User: A leucine on a loop of this capsid cement protein touches two helices of my 83-residue minibinder. What does the surface around it want from a binder?

Target sequence: MITAPPQLQANGNIYPSRFVMVDPSDNAKCIQATANAKVIGVSQVGTNYPPITDSSITVAGYAAIDGQNVELHTLGQVCHVEAGDVFAAGDYLKSDGDGKAIKIATTGTTLQRYGAQALEAATAAGQKIRCYIMPGSERPAIA

Starting binder: SSDDEQDVQAMKVFMQLFFRMIQDGGMEVDQLMQMADMLWQMFQQMMQEMPELPQETLEELRRMFEEMRRAVEERRREREENS

Here is the predicted structure of the unmutated complex.
């Protein structure tokens, strides 16, 4: 019998539309993903309001603050993710250092851990774009 | 290695989150079946890339996957009974 679904608490703050990973220091928690991390999903926008600790309307809207349960878009879902760089529709997307989506490398020796496929292009960092969450990995071609 | 442990933990979280989605009933059965196939492929890839995983870990993951597959099949059966 499958155990109850996990209650994933944020360790630190998580912005909306960012890749999220399991906290390496505590598998009952999660954090905004780091560069090339094995991600478990994309953070949802919280309520229609900024978090109650937010004194700024536009700057401090979090999906979760430290200790809150995190709601994620996960495998097989379509959602918005914040772009960390430009990319084309169809590109496979990994986390940058801030949990934003960037295209996986096509050369080099590092295993690329993507979390989603772009459903539309990003023309600048900061854009929120539709993606299909399909985690996986790919080794780049030998350069 | 710590990367191996992170991959195993992520797989467990994926399976647990998917089980929640099955229980919540918000997705079409065909979508659930597609996601179950994706998880199976991810698990197969993980086993190929990490052949040194402890047998206990592999058995735990297999049990979780089989319970998820049964839950998806139960949803499919319920849909057929109600259509």
């Amino acid at each position: 019998m499958i155990t109850a679904p996990p209650q994933l608490q944020a360790n630190g703050n998580i912005y909306p539309s960012r890749f999220v990973m399991v906290d390496p220091s505590d598998n009952a928690k999660c954090i905004q993903a780091t560069a090339n991390a094995k991600v478990i999903g994309v953070s949802q926008v919280g309520t229609n309001y900024p978090p109650i600790t937010d004194s700024s309307i536009t700057v401090a809207g979090y999906a979760a603050i430290d200790g809150q349960n995190v709601e994620l878009h996960t495998l097989g879902q379509v959602c918005h993710v914040e772009a960390g760089d430009v990319f084309a529709a169809g590109d496979y997307l990994k986390s940058d250092g801030d949990g934003k989506a960037i295209k996986i490398a096509t050369t080099g020796t590092t295993l690329q851990r993507y979390g989603a496929q772009a459903l539309e292009a990003a023309t600048a960092a900061g854009q929120k774009i539709r993606c299909y969450i399909m985690p996986g990995s790919e080794r780049p071609a030998i350069a | 290695s710590s990367d191996d442990e992170q991959d195993v933990q992520a797989m467990k979280v994926f399976m647990q989150l998917f089980f929640r989605m099955i229980q919540d009933g918000g997705m079409e059965v065909d979508q659930l079946m597609q996601m179950a196939d994706m998880l199976w492929q991810m698990f197969q890839q993980m086993m190929q890339e990490m052949p040194e995983l402890p047998q206990e870990t592999l058995e735990e993951l297999r049990r979780m996957f089989e319970e998820m597959r049964r839950a998806v099949e139960e949803r499919r059966r319920e849909r057929e009974e109600n259509s």

Advisor: We can judge each substitution against the best design so far, beginning with your starting binder. All structures and outcomes here are computed predictions, and none has been measured.

User: In the binder, Leu39 on helix 2 rests against that leucine, target Leu75. Glu67 on helix 3 touches target Met1 and Ile2 and hydrogen-bonds to the Ile2 backbone. Would ordering L39Q/E67K give me a better binder?

Advisor: No, a worse one is predicted, with no reliable placement on the target. Burying a polar amide or reversing the charge could each hurt, but this trial cannot separate them.

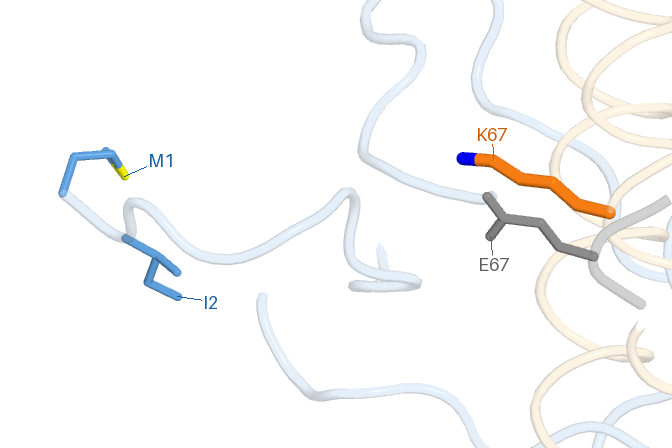
E67K is shown with the old side chain gray, the new one orange, and target Met1 and Ile2 blue. Each close-up shows one of several predicted models, with close polar atoms joined by dashes; some don't hold up in repeat predictions, and the text doesn't count them.

User: Binder Leu17, on helix 1, lies against target Thr74. What's the likely effect of L17K?

Advisor: A predicted loss in binding. The binder's position becomes uncertain, perhaps because lysine's charge is costly to shield from water where leucine fits comfortably.

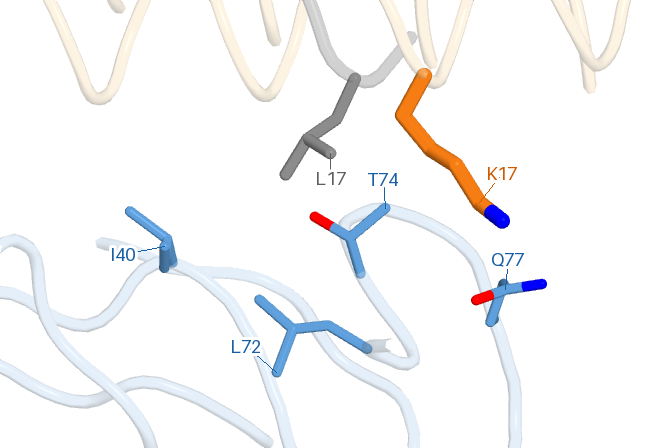
L17K is shown with target Ile40, Leu72, Thr74 and Gln77.

User: On helix 1, Ala10 touches target Lys38, and Gln16 touches target Pro6. Does A10G/Q16E make the binder better or worse?

Advisor: Worse, by prediction, and no dependable complex emerges. Glycine may loosen the helix, while glutamate puts a charge beside a nonpolar ring. Either could be responsible.

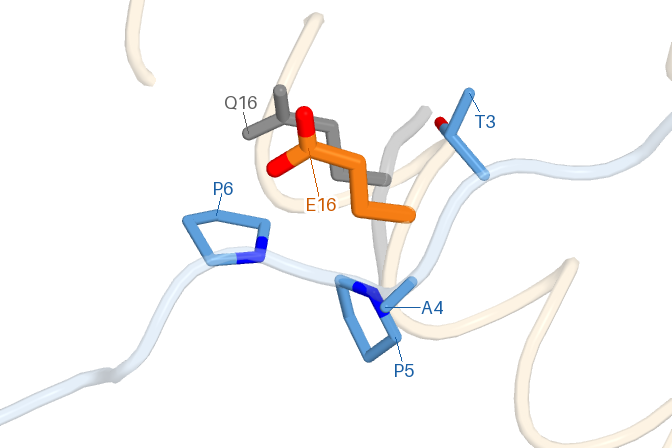
Q16E appears beside target Thr3, Ala4, Pro5 and Pro6.

User: Gln6, early in helix 1, hydrogen-bonds to the backbone of target Val22. Would Q6Y give me a better binder?

Advisor: No, a worse one is expected. Its placement is unresolved, but I suspect the bulky ring fits poorly where the amide meets the target backbone.

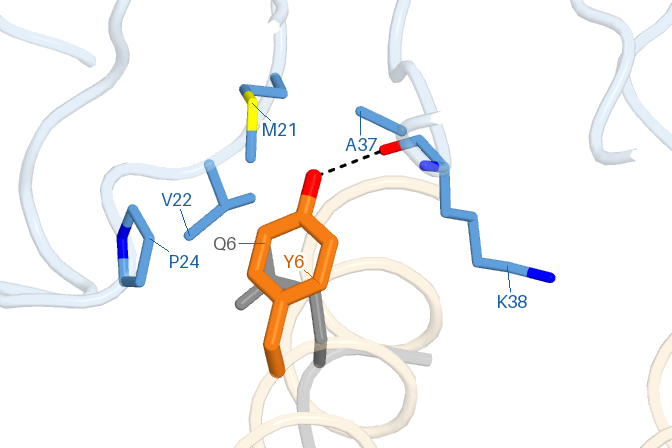
Q6Y is shown among target Met21, Val22, Pro24, Ala37 and Lys38.

User: The binder's Met21, on helix 1, only grazes target Thr74 and Gln77. What's the likely effect of M21Y?

Advisor: Binding is predicted to weaken. Tyrosine settles against target Thr74, but binder Glu67 loses its packing against target Ile2. Accommodating the ring may disturb the fit elsewhere.

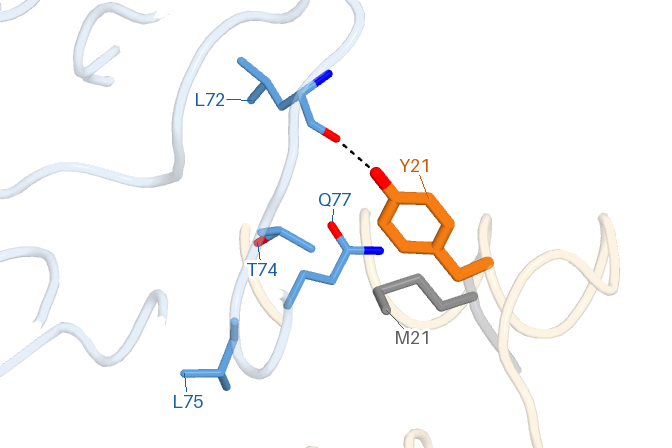
M21Y appears with target Leu72, Thr74, Leu75 and Gln77.

User: Asp7, on helix 1, just brushes target Lys38 and Arg113. Is the binder better or worse with D7Y?

Advisor: Far worse in the prediction, with no clear binding arrangement. Both target neighbors are positive, so aspartate's negative charge may matter more than its light contact suggests.

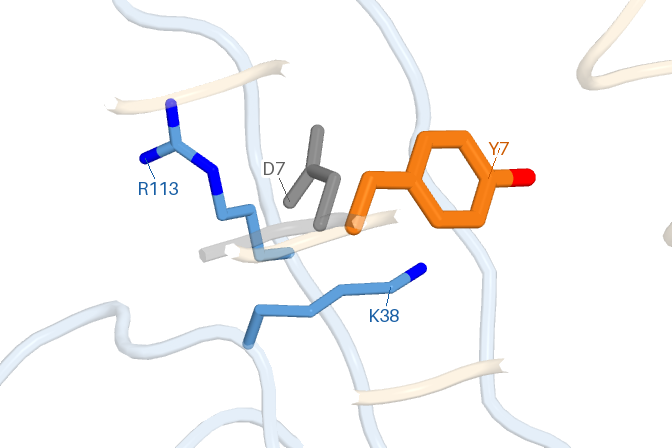
D7Y is shown near target Lys38 and Arg113.

User: Back to binder Leu39, against target Leu75. Would ordering L39Y improve on what I have?

Advisor: No, it is predicted to bind worse and finds no convincing position. Together with the glutamine trial, this hints that the spot prefers a moderately sized, fully nonpolar side chain.

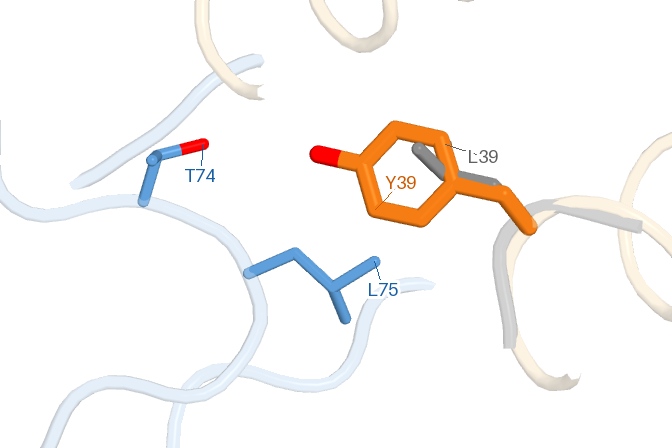
L39Y appears beside target Thr74 and Leu75.

User: What's the likely effect of Q6V, given binder Gln6's hydrogen bond to the target Val22 backbone?

Advisor: No real change is predicted, so it is not kept. Valine nestles against target Val22 and Pro24. Meanwhile, binder Gln9 loses its hydrogen bond to target Asn27, and binder Ala10 and Val13 lose packing against target Lys38 and Val22, respectively. The gains and losses may cancel.

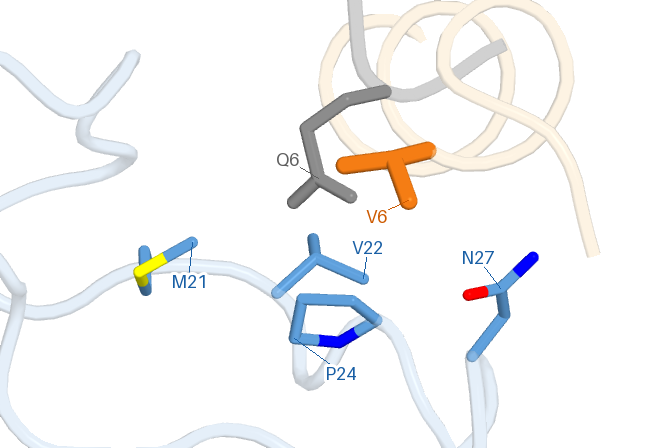
Q6V is shown with target Met21, Val22, Pro24 and Asn27.

User: On helix 1, Gln16 meets target Pro6, and Phe19 meets target Ile2. Does Q16Y/F19W help or hurt?

Advisor: Neither; predicted binding stays comparable, and the start remains the best design so far. Tyrosine spreads over target Pro5, Pro6 and Leu8, while tryptophan stays on Ile2. Binder Asp7 gains a salt bridge to target Lys38, and binder Gln9 shifts its hydrogen bond to the target Asn27 backbone. Binder Ala10 and Val13 lose the same packing as with Q6V, possibly offsetting those gains.

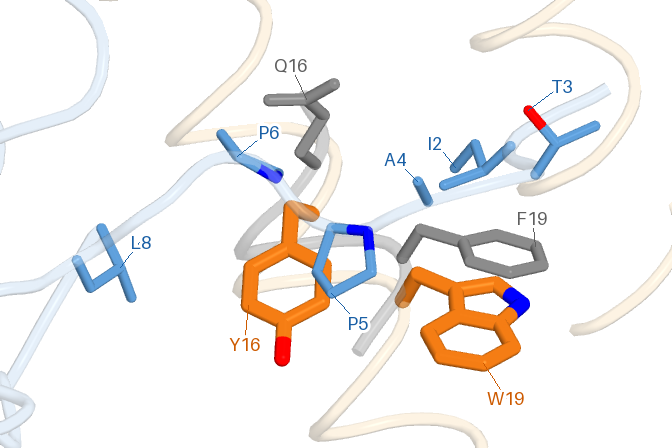
Q16Y/F19W appears along target Ile2, Thr3, Ala4, Pro5, Pro6 and Leu8.

User: Binder Glu67 touches target Met1 and Ile2 and bonds to the latter's backbone. Would E67L give me a better binder?

Advisor: No, a worse one is expected, with an uncertain position. Leucine might suit those greasy neighbors, but like lysine it cannot accept a hydrogen bond, which may explain the loss.

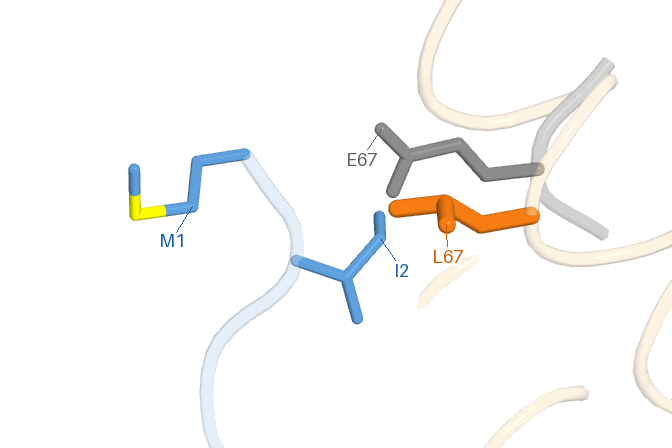
E67L is shown beside target Met1 and Ile2.

User: Arg20 on helix 1 touches target Pro5 and forms a salt bridge with target Glu71. Met42 on helix 2 lies against target Leu75 and Pro135. What's the likely effect of R20Q/M42E?

Advisor: A predicted gain in binding, making this the best design so far. Gln20 keeps the proline contact without the salt bridge. Glu42 sits against target Lys38 and Gly136, pairs with the lysine's charge, and hydrogen-bonds to the backbone and side chain of target Ser137. Binder Asp7 now presses on target Arg113, and binder Gln16 touches target Pro5 and bonds to target Thr3. Glutamate plausibly uses polar partners that methionine cannot, though neither substitution is tried alone.

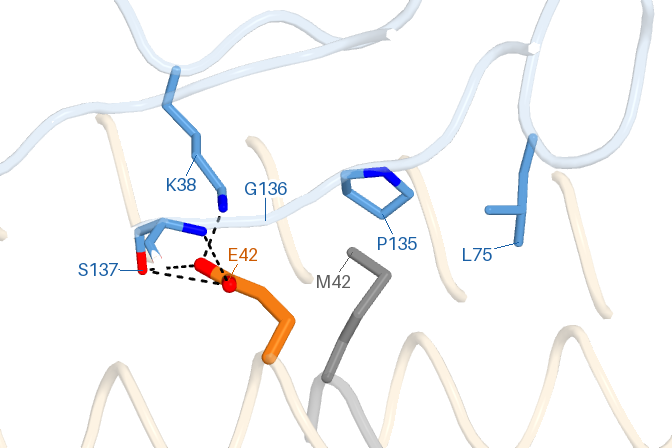
M42E appears among target Lys38, Leu75, Pro135, Gly136 and Ser137.

User: In that design, Gln6 touches target Met21 and bonds to the target Val22 backbone. Met35 on helix 2 contacts target Leu75 and Gly76. Does adding Q6N/M35L make it better or worse?

Advisor: Better, by prediction, so both carry forward. Asn6 keeps the backbone bond, and Leu35 keeps the same partners. Binder Gln9 gains contact with target Val22, while binder Gln16 loses its bond to target Thr3, and binder Phe19 and Gln20 come away from target Ile2 and Pro5. These contacts don't explain the gain. Either new side chain, being less flexible, might cost less to hold in place.

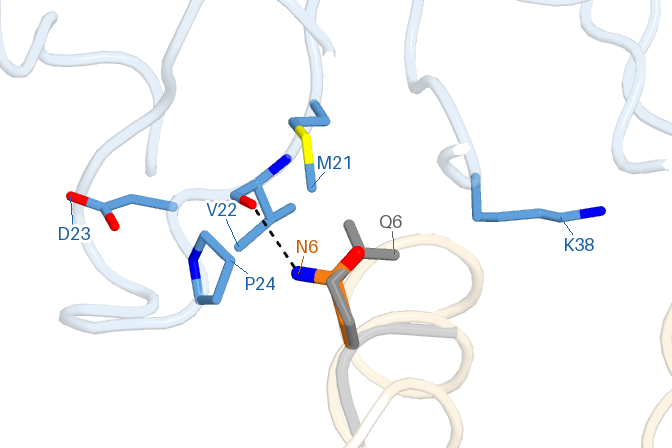
Q6N is shown with target Met21, Val22, Asp23, Pro24 and Lys38.

User: Binder Asp7 now lies against target Lys38 and Arg113, forming a salt bridge with the arginine. Would ordering D7A give me a better binder?

Advisor: No, a far worse one is predicted. Alanine scarcely reaches target Lys38, the salt bridge disappears, and the binder shifts. Since small alanine and large tyrosine both fare badly, the missing charge is a likelier cause than crowding.

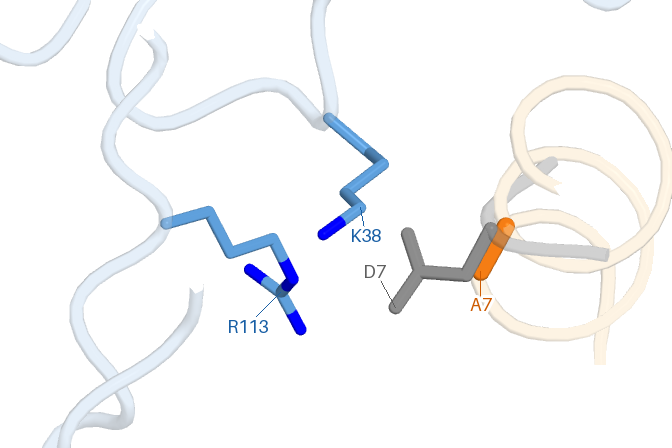
D7A appears near target Lys38 and Arg113.

User: What's the likely effect of N6D/D7F? Binder Asn6 bonds to the target Val22 backbone, and binder Asp7 still engages target Lys38 and Arg113.

Advisor: A large loss in binding is expected, with no trustworthy arrangement. Removing the charge at position 7 could suffice, and an aspartate next door apparently cannot replace it. The effect of N6D alone is unknown.

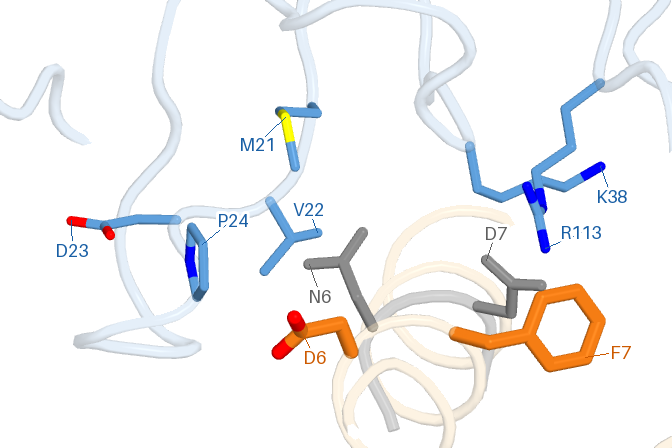
N6D/D7F is shown with target Met21, Val22, Asp23, Pro24, Lys38 and Arg113.

User: Phe14, midway along helix 1, contacts target Val39, Ile40, Leu75 and Pro135. Does F14I turn this into a better or a worse binder?

Advisor: A better one in the prediction, and it becomes the best design so far. Isoleucine retains target Ile40 and Pro135. Binder Gln16 gains a hydrogen bond to the target Met1 backbone, and binder Phe19 meets target Ile2 and Thr3. Binder Met38 and Glu42 lose packing against target Pro135 and Lys38, respectively. The smaller side chain may let helix 1 settle closer to the target's N-terminus.

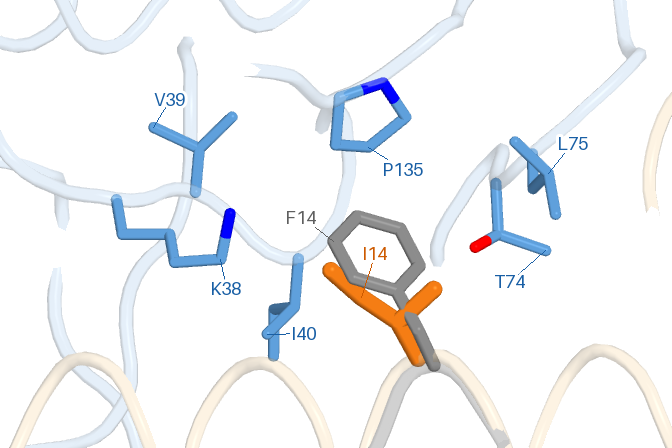
F14I appears among target Lys38, Val39, Ile40, Thr74, Leu75 and Pro135.

User: Neither binder Gln34, on helix 2, nor Met50, in a binder loop, touches the target consistently. Would Q34M/M50Y give me a better binder?

Advisor: No, an equivalent one is predicted, so neither is kept. Met34 skims target Tyr132, and Tyr50 hydrogen-bonds to target Arg113. Such a bond may add little when water competes for the same groups.

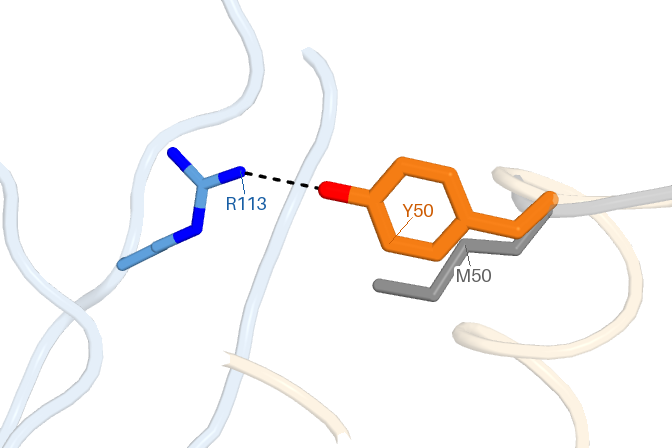
M50Y is shown beside target Arg113.

User: Which design is best overall?

Advisor: The one carrying Q6N/F14I/R20Q/M35L/M42E. It is predicted to bind far better than the start, with a confidently modelled interface.

Final sequence: SSDDENDVQAMKVIMQLFFQMIQDGGMEVDQLMQLADMLWQEFQQMMQEMPELPQETLEELRRMFEEMRRAVEERRREREENS

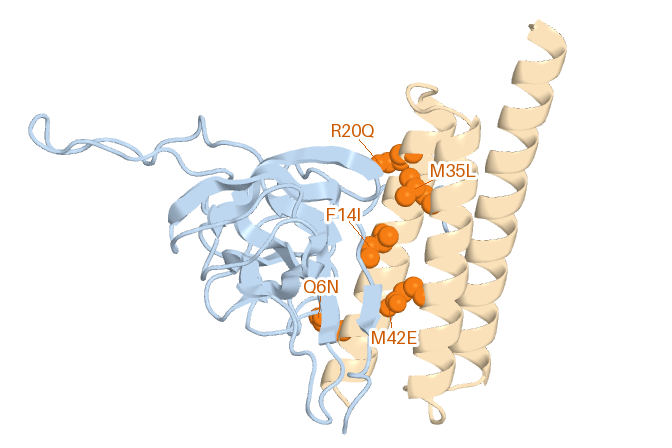
The final complex shows the target in pale blue and the binder in pale orange, with side chains that differ from the start as orange spheres.

User: So what does this target want from a binder?

Advisor: Most clearly, the predictions favor aspartate at binder position 7, facing target Lys38 and Arg113. They also favor isoleucine over phenylalanine at 14, against target Ile40 and Pro135. Glutamate at 42 appears to suit target Lys38 and Ser137, and a short amide at 6 the target Val22 backbone, though each arrives with another substitution.

Nonpolar side chains carry the center of the modelled interface. Binder Phe18, Met21, Leu35, Met38 and Leu39 surround target Leu75, and binder Leu17 covers target Pro6 and Thr74. Binder Gln16, Phe19 and Glu67 hold the target's N-terminus around Ile2.

The predictions argue against removing the acid at binder position 7 or 67, placing lysine at 17, or putting tyrosine at 6, 21 or 39. Overall, they favor matched charges and compact nonpolar packing over added aromatic bulk.